Student: How does the starting nanobody sit on its target, an MmcQ/YjbR family DNA-binding protein from Proteiniclasticum sp. QWL-01?

Target: MAIHKSDQFSQRIRDVIEADWSVRPDRPWPDQPRYEVFRHQLSGKWFGVMMVIAGDKIGLAGPDPAAILNLKGDPLQISFLLCQPGFRPAWHMNKKHWFTVLLDGTVGIEPIRELIRISHGLTE

Starting nanobody: EVQLQASGGGLVQAGGSLRLSCAASRSISSFIVMGWYRQAPGKQRELVASISSKGKTYYPDSVKGRFAISRDNAENTVYLQMNSLKPEDTAVYYCNTVTRDMEEFWGQGTQVTVSS

This is the structural model for those sequences.
Amino acid sequence: MAIHKSDQFSQRIRDVIEADWSVRPDRPWPDQPRYEVFRHQLSGKWFGVMMVIAGDKIGLAGPDPAAILNLKGDPLQISFLLCQPGFRPAWHMNKKHWFTVLLDGTVGIEPIRELIRISHGLTE
Amino acid sequence: EVQLQASGGGLVQAGGSLRLSCAASRSISSFIVMGWYRQAPGKQRELVASISSKGKTYYPDSVKGRFAISRDNAENTVYLQMNSLKPEDTAVYYCNTVTRDMEEFWGQGTQVTVSS
């Protein structure tokens, strides 16, 4: 089932973040319990925001739920990523410095891991 | 630009109460969420209370029933009432907000120390 696979993929991403950066997400939005924030431990700055949103809000067909991860990136790199499958302009965040990756398996775990590493470095 | 000023920390005996205040430099009705976090030395900053623009609240189990967050839109202030305090609640407490543009702002911390 697509939703079940997406939940497993999202969990693998959480596991990678915990393994590599010792960060567990928090959920600061009571109205949006499926929005999760990954923060630097000392500064509290976000380096990733995981969400579940209606798919048509990011240009997918129909309103079925889509799991996404917002990450910070260099604007030039973002312009290249947006030409590739599985990437979208940032949902609800500054589109110049953030981008959205779909957590549906279109982009593999290891490429996403490298994008997280870049976002973590840019938000230091 | 949002500036947040946290205050109300101090030293209190276990079982006691404190009320923290977080004053904002602009109308808090424009924020999607405001929250209180705490950080003990060497630990990750943790969420202890949040309140949405619609008044919905969240508390982790470690403080649920003891802490209460509230907001006063007229005063642009968010409060954290902390009751039945325990030594484990000792930390620097930070208020924070997220704007509708998904920008996050932090206040300066206020120290809460609970003696046994």

Tutor: The structures are modelled and the binding effects predicted from them, with nothing measured. Numbering is sequential along each chain, not by an antibody scheme.

The binder's CDR1 and CDR2 meet the target loop spanning Pro28 to Asp31. In CDR3, Val98 and Met102 lie against target Trp29 and Trp46, while Glu104 forms a salt bridge with target Arg39. The framework also touches that arginine and the following loop.

Student: What happens with Y58D in CDR2 and E104D in CDR3?

Tutor: This variant far outperforms the start in silico, and both swaps carry forward. Asp58 still touches target Pro30, and the shorter Asp104 keeps the salt bridge to Arg39 and hydrogen bond to Trp46. Binder Trp106 gains a hydrogen bond to the target's Gly44 backbone, while Ser50 loses one to Pro28. This comparison cannot divide the credit.

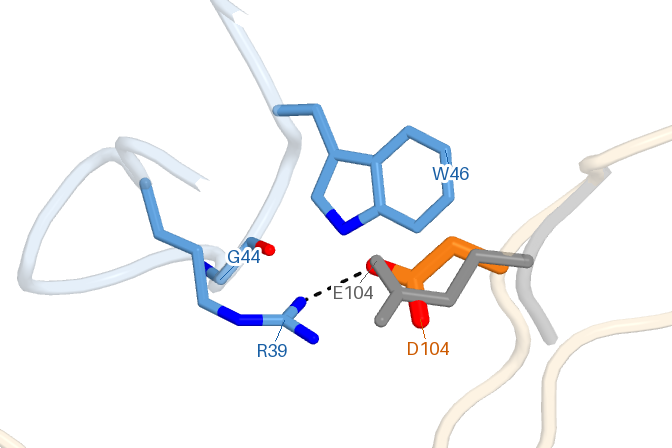
E104D beside target Arg39, Gly44 and Trp46, with the old side chain gray, the new one orange and target residues blue. Only one of the repeated predictions is pictured each time, with dashes for its possible hydrogen bonds; the text counts only contacts that most of the models share.

Student: And M102F in CDR3?

Tutor: It outperforms the best design so far in silico and is kept. Methionine touched target Trp29, Trp46 and His92; phenylalanine reaches Met51 and Met93 too. Its broad, rigid ring probably fills this aromatic and methionine-lined pocket better.

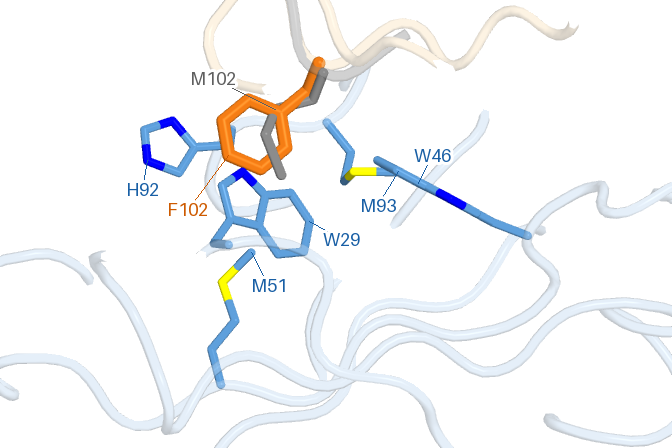
M102F among target Trp29, Trp46, Met51, His92 and Met93.

Student: What about I32Y in CDR1, with T57I and D58V in CDR2?

Tutor: They underperform badly in silico. Tyr32 rests on target Trp29, which isoleucine only grazed, and positions 57 and 58 meet Pro30 much as before. These contacts don't explain the drop.

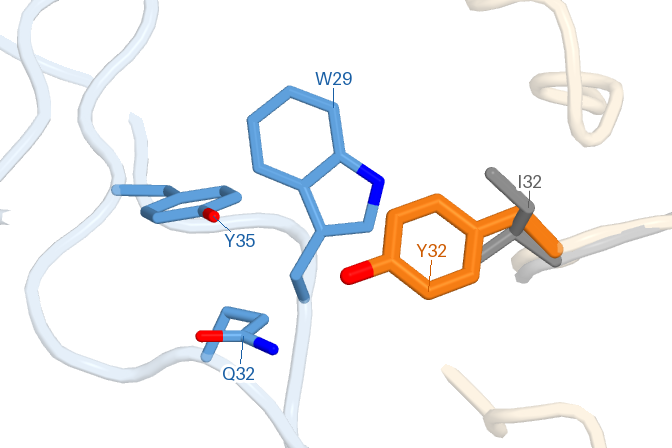
I32Y near target Trp29, Gln32 and Tyr35.

Student: How do S50Y and K56W fare in CDR2?

Tutor: In silico, the pair underperforms by a wide margin. Ser50 and Lys56 both lay against target Pro30, with the lysine also touching Asp31, but the variant cannot be placed reliably. Two bulky rings may crowd that loop.

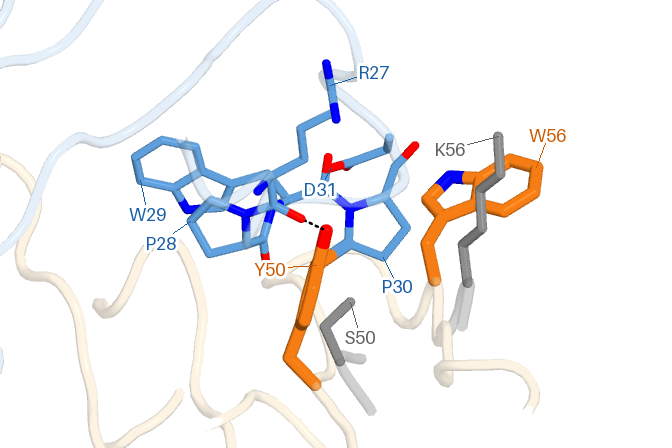
S50Y and K56W by the target loop from Arg27 to Asp31.

Student: What does V98I do in CDR3?

Tutor: It strongly outperforms the best design so far in silico and carries forward. Isoleucine keeps valine's contacts with target Trp29 and Trp46 and adds Pro28. One extra carbon plausibly fills a hydrophobic gap among those rings.

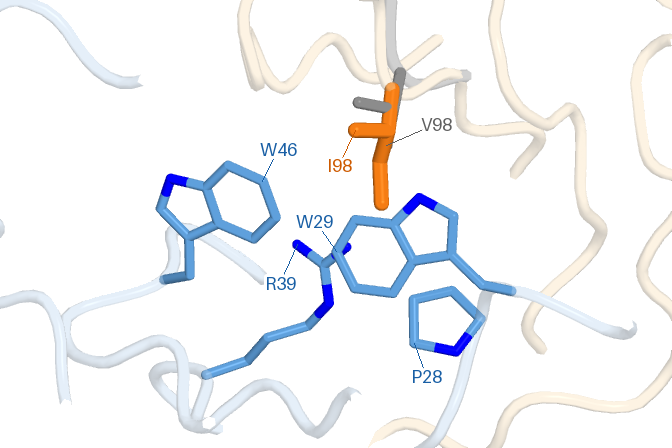
V98I with target Pro28, Trp29, Arg39 and Trp46.

Student: Suppose V33S in CDR1 comes with I98V and D104E?

Tutor: That variant greatly underperforms in silico and has no dependable pose. It reverses two retained swaps and replaces a hydrophobic contact on target Trp29 with a small polar residue. Any of these could contribute.

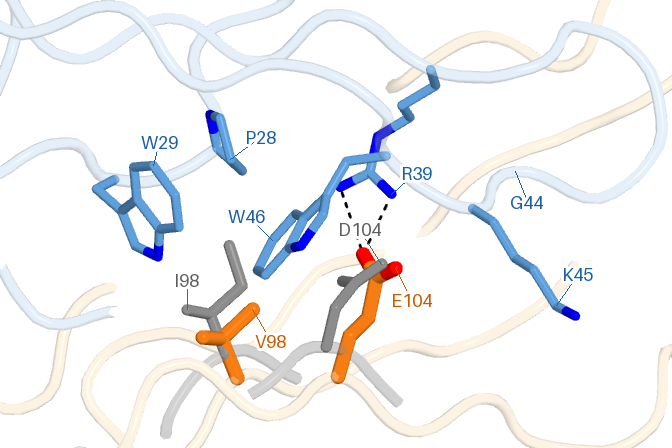
D104E and I98V near target Pro28, Trp29, Arg39 and Trp46.

Student: And D58E with I98V?

Tutor: This underperforms heavily in silico. Glu58 touches target Pro30 as aspartate did, but Val98 no longer reaches Pro28. New hydrogen bonds from binder Ser50 and Lys56 to that loop's backbone apparently cannot compensate.

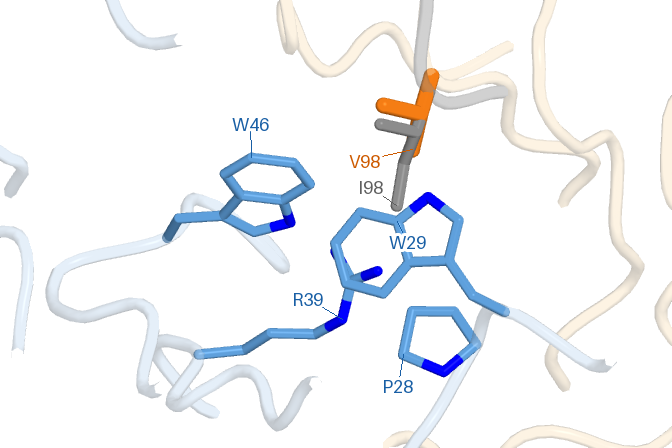
I98V beside target Pro28, Trp29, Arg39 and Trp46.

Student: What comes of F102I?

Tutor: Alone, it underperforms sharply in silico. Isoleucine retains target Trp46, His92 and Met93 but loses Trp29, Tyr35 and Met51. Being hydrophobic seems insufficient here without the reach and flat face of a ring.

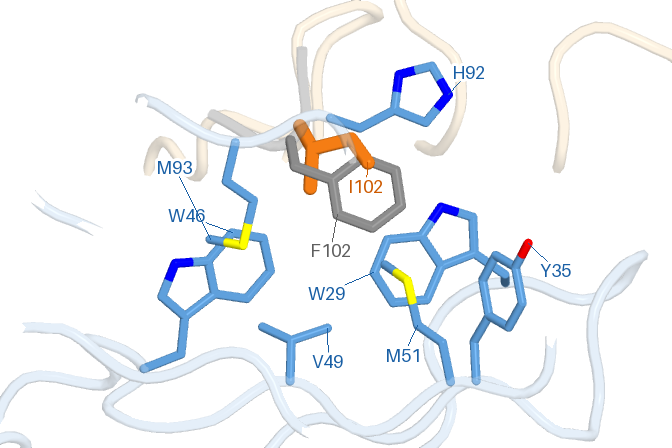
F102I among target Trp29, Tyr35, Trp46, Met51, His92 and Met93.

Student: How about K56L with I98V?

Tutor: The variant underperforms the best design so far by a long way in silico. Leu56 keeps target Asp31 but loses Pro30, and lacks a positive charge to complement the aspartate. Val98 again loses Pro28, which fits a preference for isoleucine, though both swaps may matter.

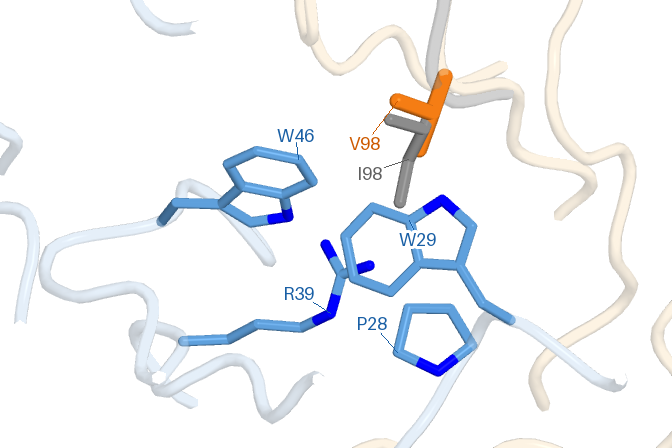
I98V with target Pro28, Trp29, Arg39 and Trp46.

Student: What about I28L and V33T in CDR1?

Tutor: They come out about level in silico and are not adopted. Binder position 28 has no lasting target contact either way. Threonine, shaped like valine, stays against target Trp29 and adds a hydrogen bond to the Pro28 backbone, without evident benefit.

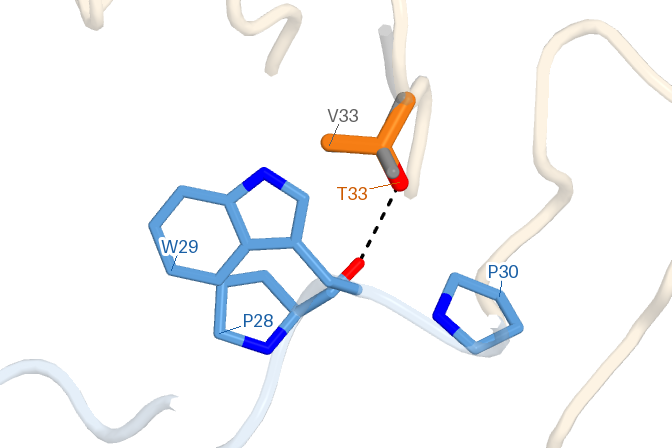
V33T beside target Pro28, Trp29 and Pro30.

Student: And I51V in CDR2 with D104Q?

Tutor: This pair underperforms in silico. Position 51 only brushes target Pro30, before and after. Gln104 hydrogen-bonds to target Arg39, Trp46 and the Gly44 backbone but gives up the salt bridge, suggesting that neutral bonds replace the charge pair poorly.

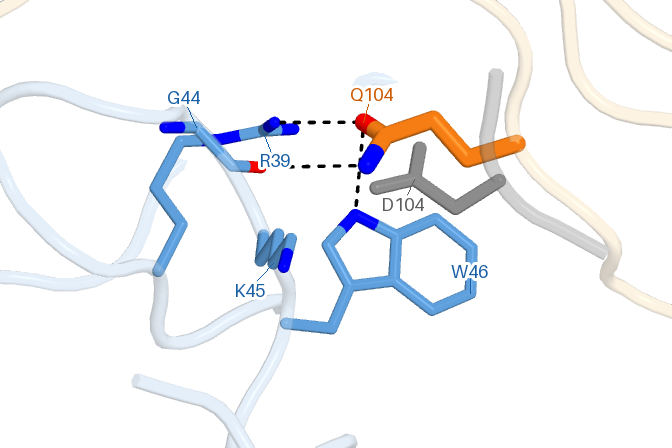
D104Q near target Arg39, Gly44, Lys45 and Trp46.

Student: What happens when S50I accompanies R100F in CDR3?

Tutor: It underperforms severely in silico, with no trustworthy placement. Ser50 sat against target Pro30, while Arg100 hardly reached His92. Crowding at position 50 would fit the earlier tyrosine variant too, but neither isolates it.

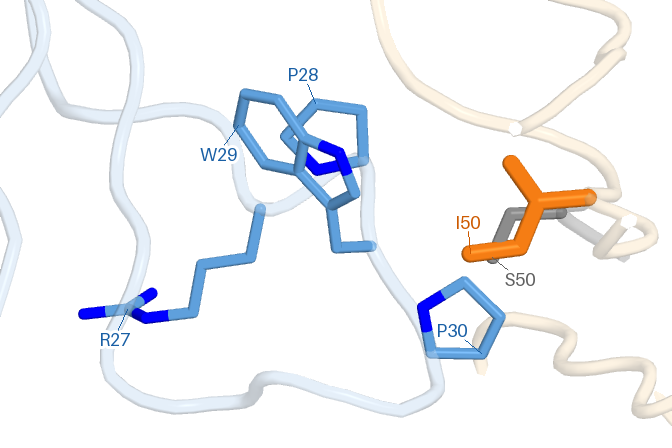
S50I by target Arg27, Pro28, Trp29 and Pro30.

Student: And I51S by itself?

Tutor: It roughly matches the best design so far in silico and is not kept. Both side chains merely skim target Pro30, so this position seems to contribute little to the interface.

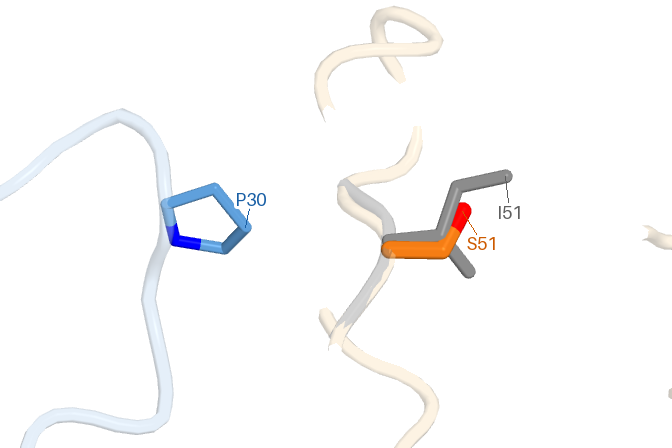
I51S near target Pro30.

Student: What does D104E do alone?

Tutor: It underperforms in silico. Glutamate keeps the salt bridge with target Arg39 and adds a hydrogen bond to Trp46. However, framework Tyr37 loses its packing against target Asp26, and framework Arg45 loses contacts with Leu42 and Gly44. The shorter acid may let the framework settle closer.

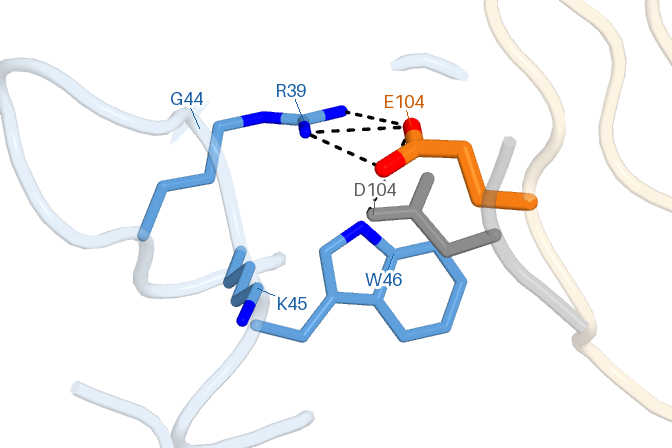
D104E beside target Arg39, Gly44, Lys45 and Trp46.

Student: How does S52N in CDR2 do?

Tutor: It is about even in silico, so serine stays. Asparagine preserves the contact with target Pro30 and adds a hydrogen bond to Asp31, which may simply replace one with water.

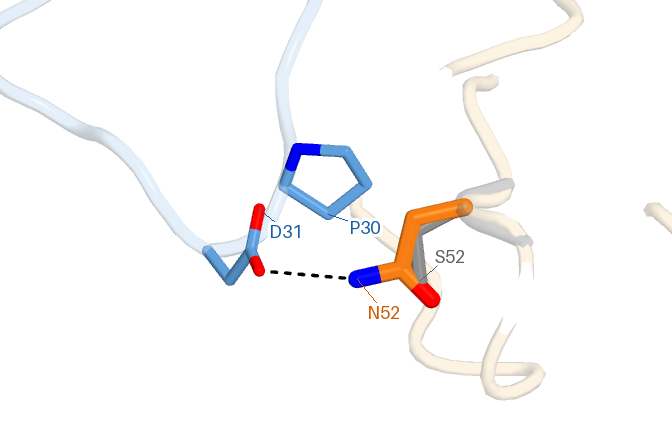
S52N with target Pro30 and Asp31.

Student: What about S50I, D58G and D104S together?

Tutor: They underperform drastically in silico, and the pose is too uncertain to read. Positions 50 and 58 both met target Pro30, and serine at 104 cannot form a salt bridge with Arg39. Lost charge and altered packing are both plausible causes.

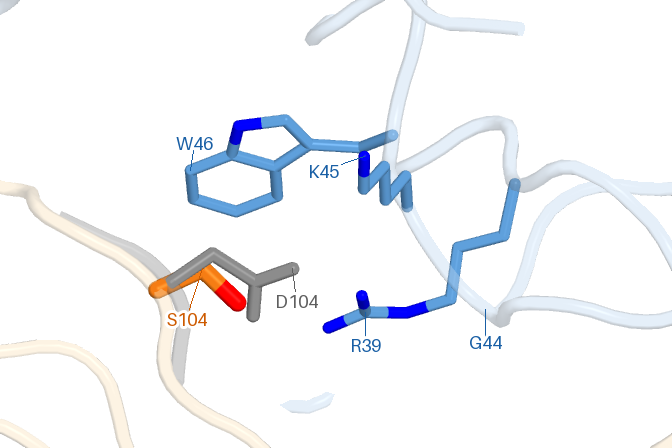
D104S, with the variant overlaid on the earlier design's pose, near target Arg39, Gly44, Lys45 and Trp46.

Student: And I28L, I32S and V33T in CDR1?

Tutor: This variant outperforms the best design so far in silico, and all three swaps are kept. Ser32 hydrogen-bonds to target Trp29, which isoleucine scarcely touched. Thr33 lies against Pro28 and Trp29 and bonds to the Pro28 backbone, while Leu28 makes no stable contact. Since I28L with V33T was neutral, I32S appears to make the difference, at least alongside them.

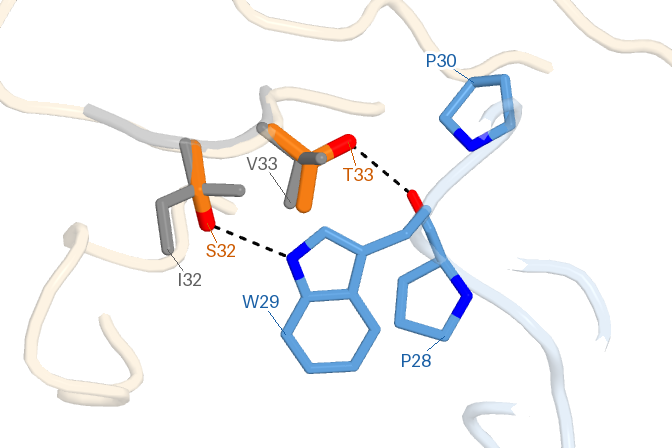
V33T and I32S beside target Pro28, Trp29 and Pro30.

Student: Which design is best overall?

Tutor: That one, which far outperforms the start in silico. It carries I28L, I32S, V33T, Y58D, V98I, M102F and E104D.

Final nanobody: EVQLQASGGGLVQAGGSLRLSCAASRSLSSFSTMGWYRQAPGKQRELVASISSKGKTDYPDSVKGRFAISRDNAENTVYLQMNSLKPEDTAVYYCNTITRDFEDFWGQGTQVTVSS

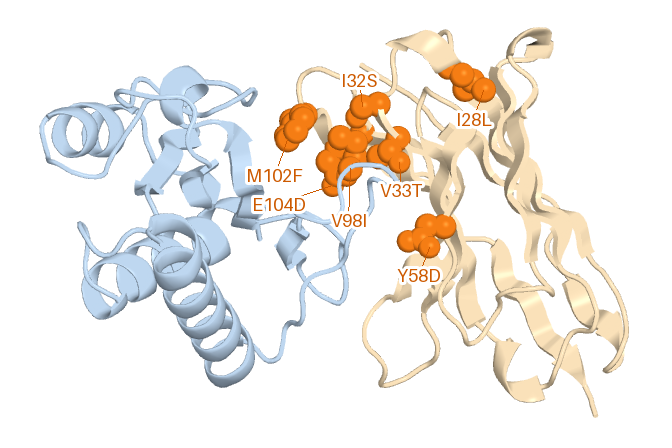
The final complex, with the target pale blue, the binder pale orange and side chains that differ from the start as orange spheres.

Student: So what does this target want from a binder?

Tutor: The predictions favor a closely fitted CDR3: isoleucine at 98 against target Pro28, Trp29 and Trp46, phenylalanine at 102 in the aromatic and methionine-lined pocket, and the short acid aspartate at 104 facing Arg39. Single swaps support all three. Framework Tyr37, Arg45 and Trp106 add surrounding contacts, though they are never varied.

With less direct evidence, the predictions favor small hydroxyl-bearing residues at binder positions 32 and 33, and Ser50, Lys56 and Asp58 around target Pro30. They argue against shrinking 98, removing the ring at 102, lengthening 104 and, more tentatively, neutralizing 104 or adding bulk at 50. An extra hydrogen bond alone is no assurance of better predicted binding.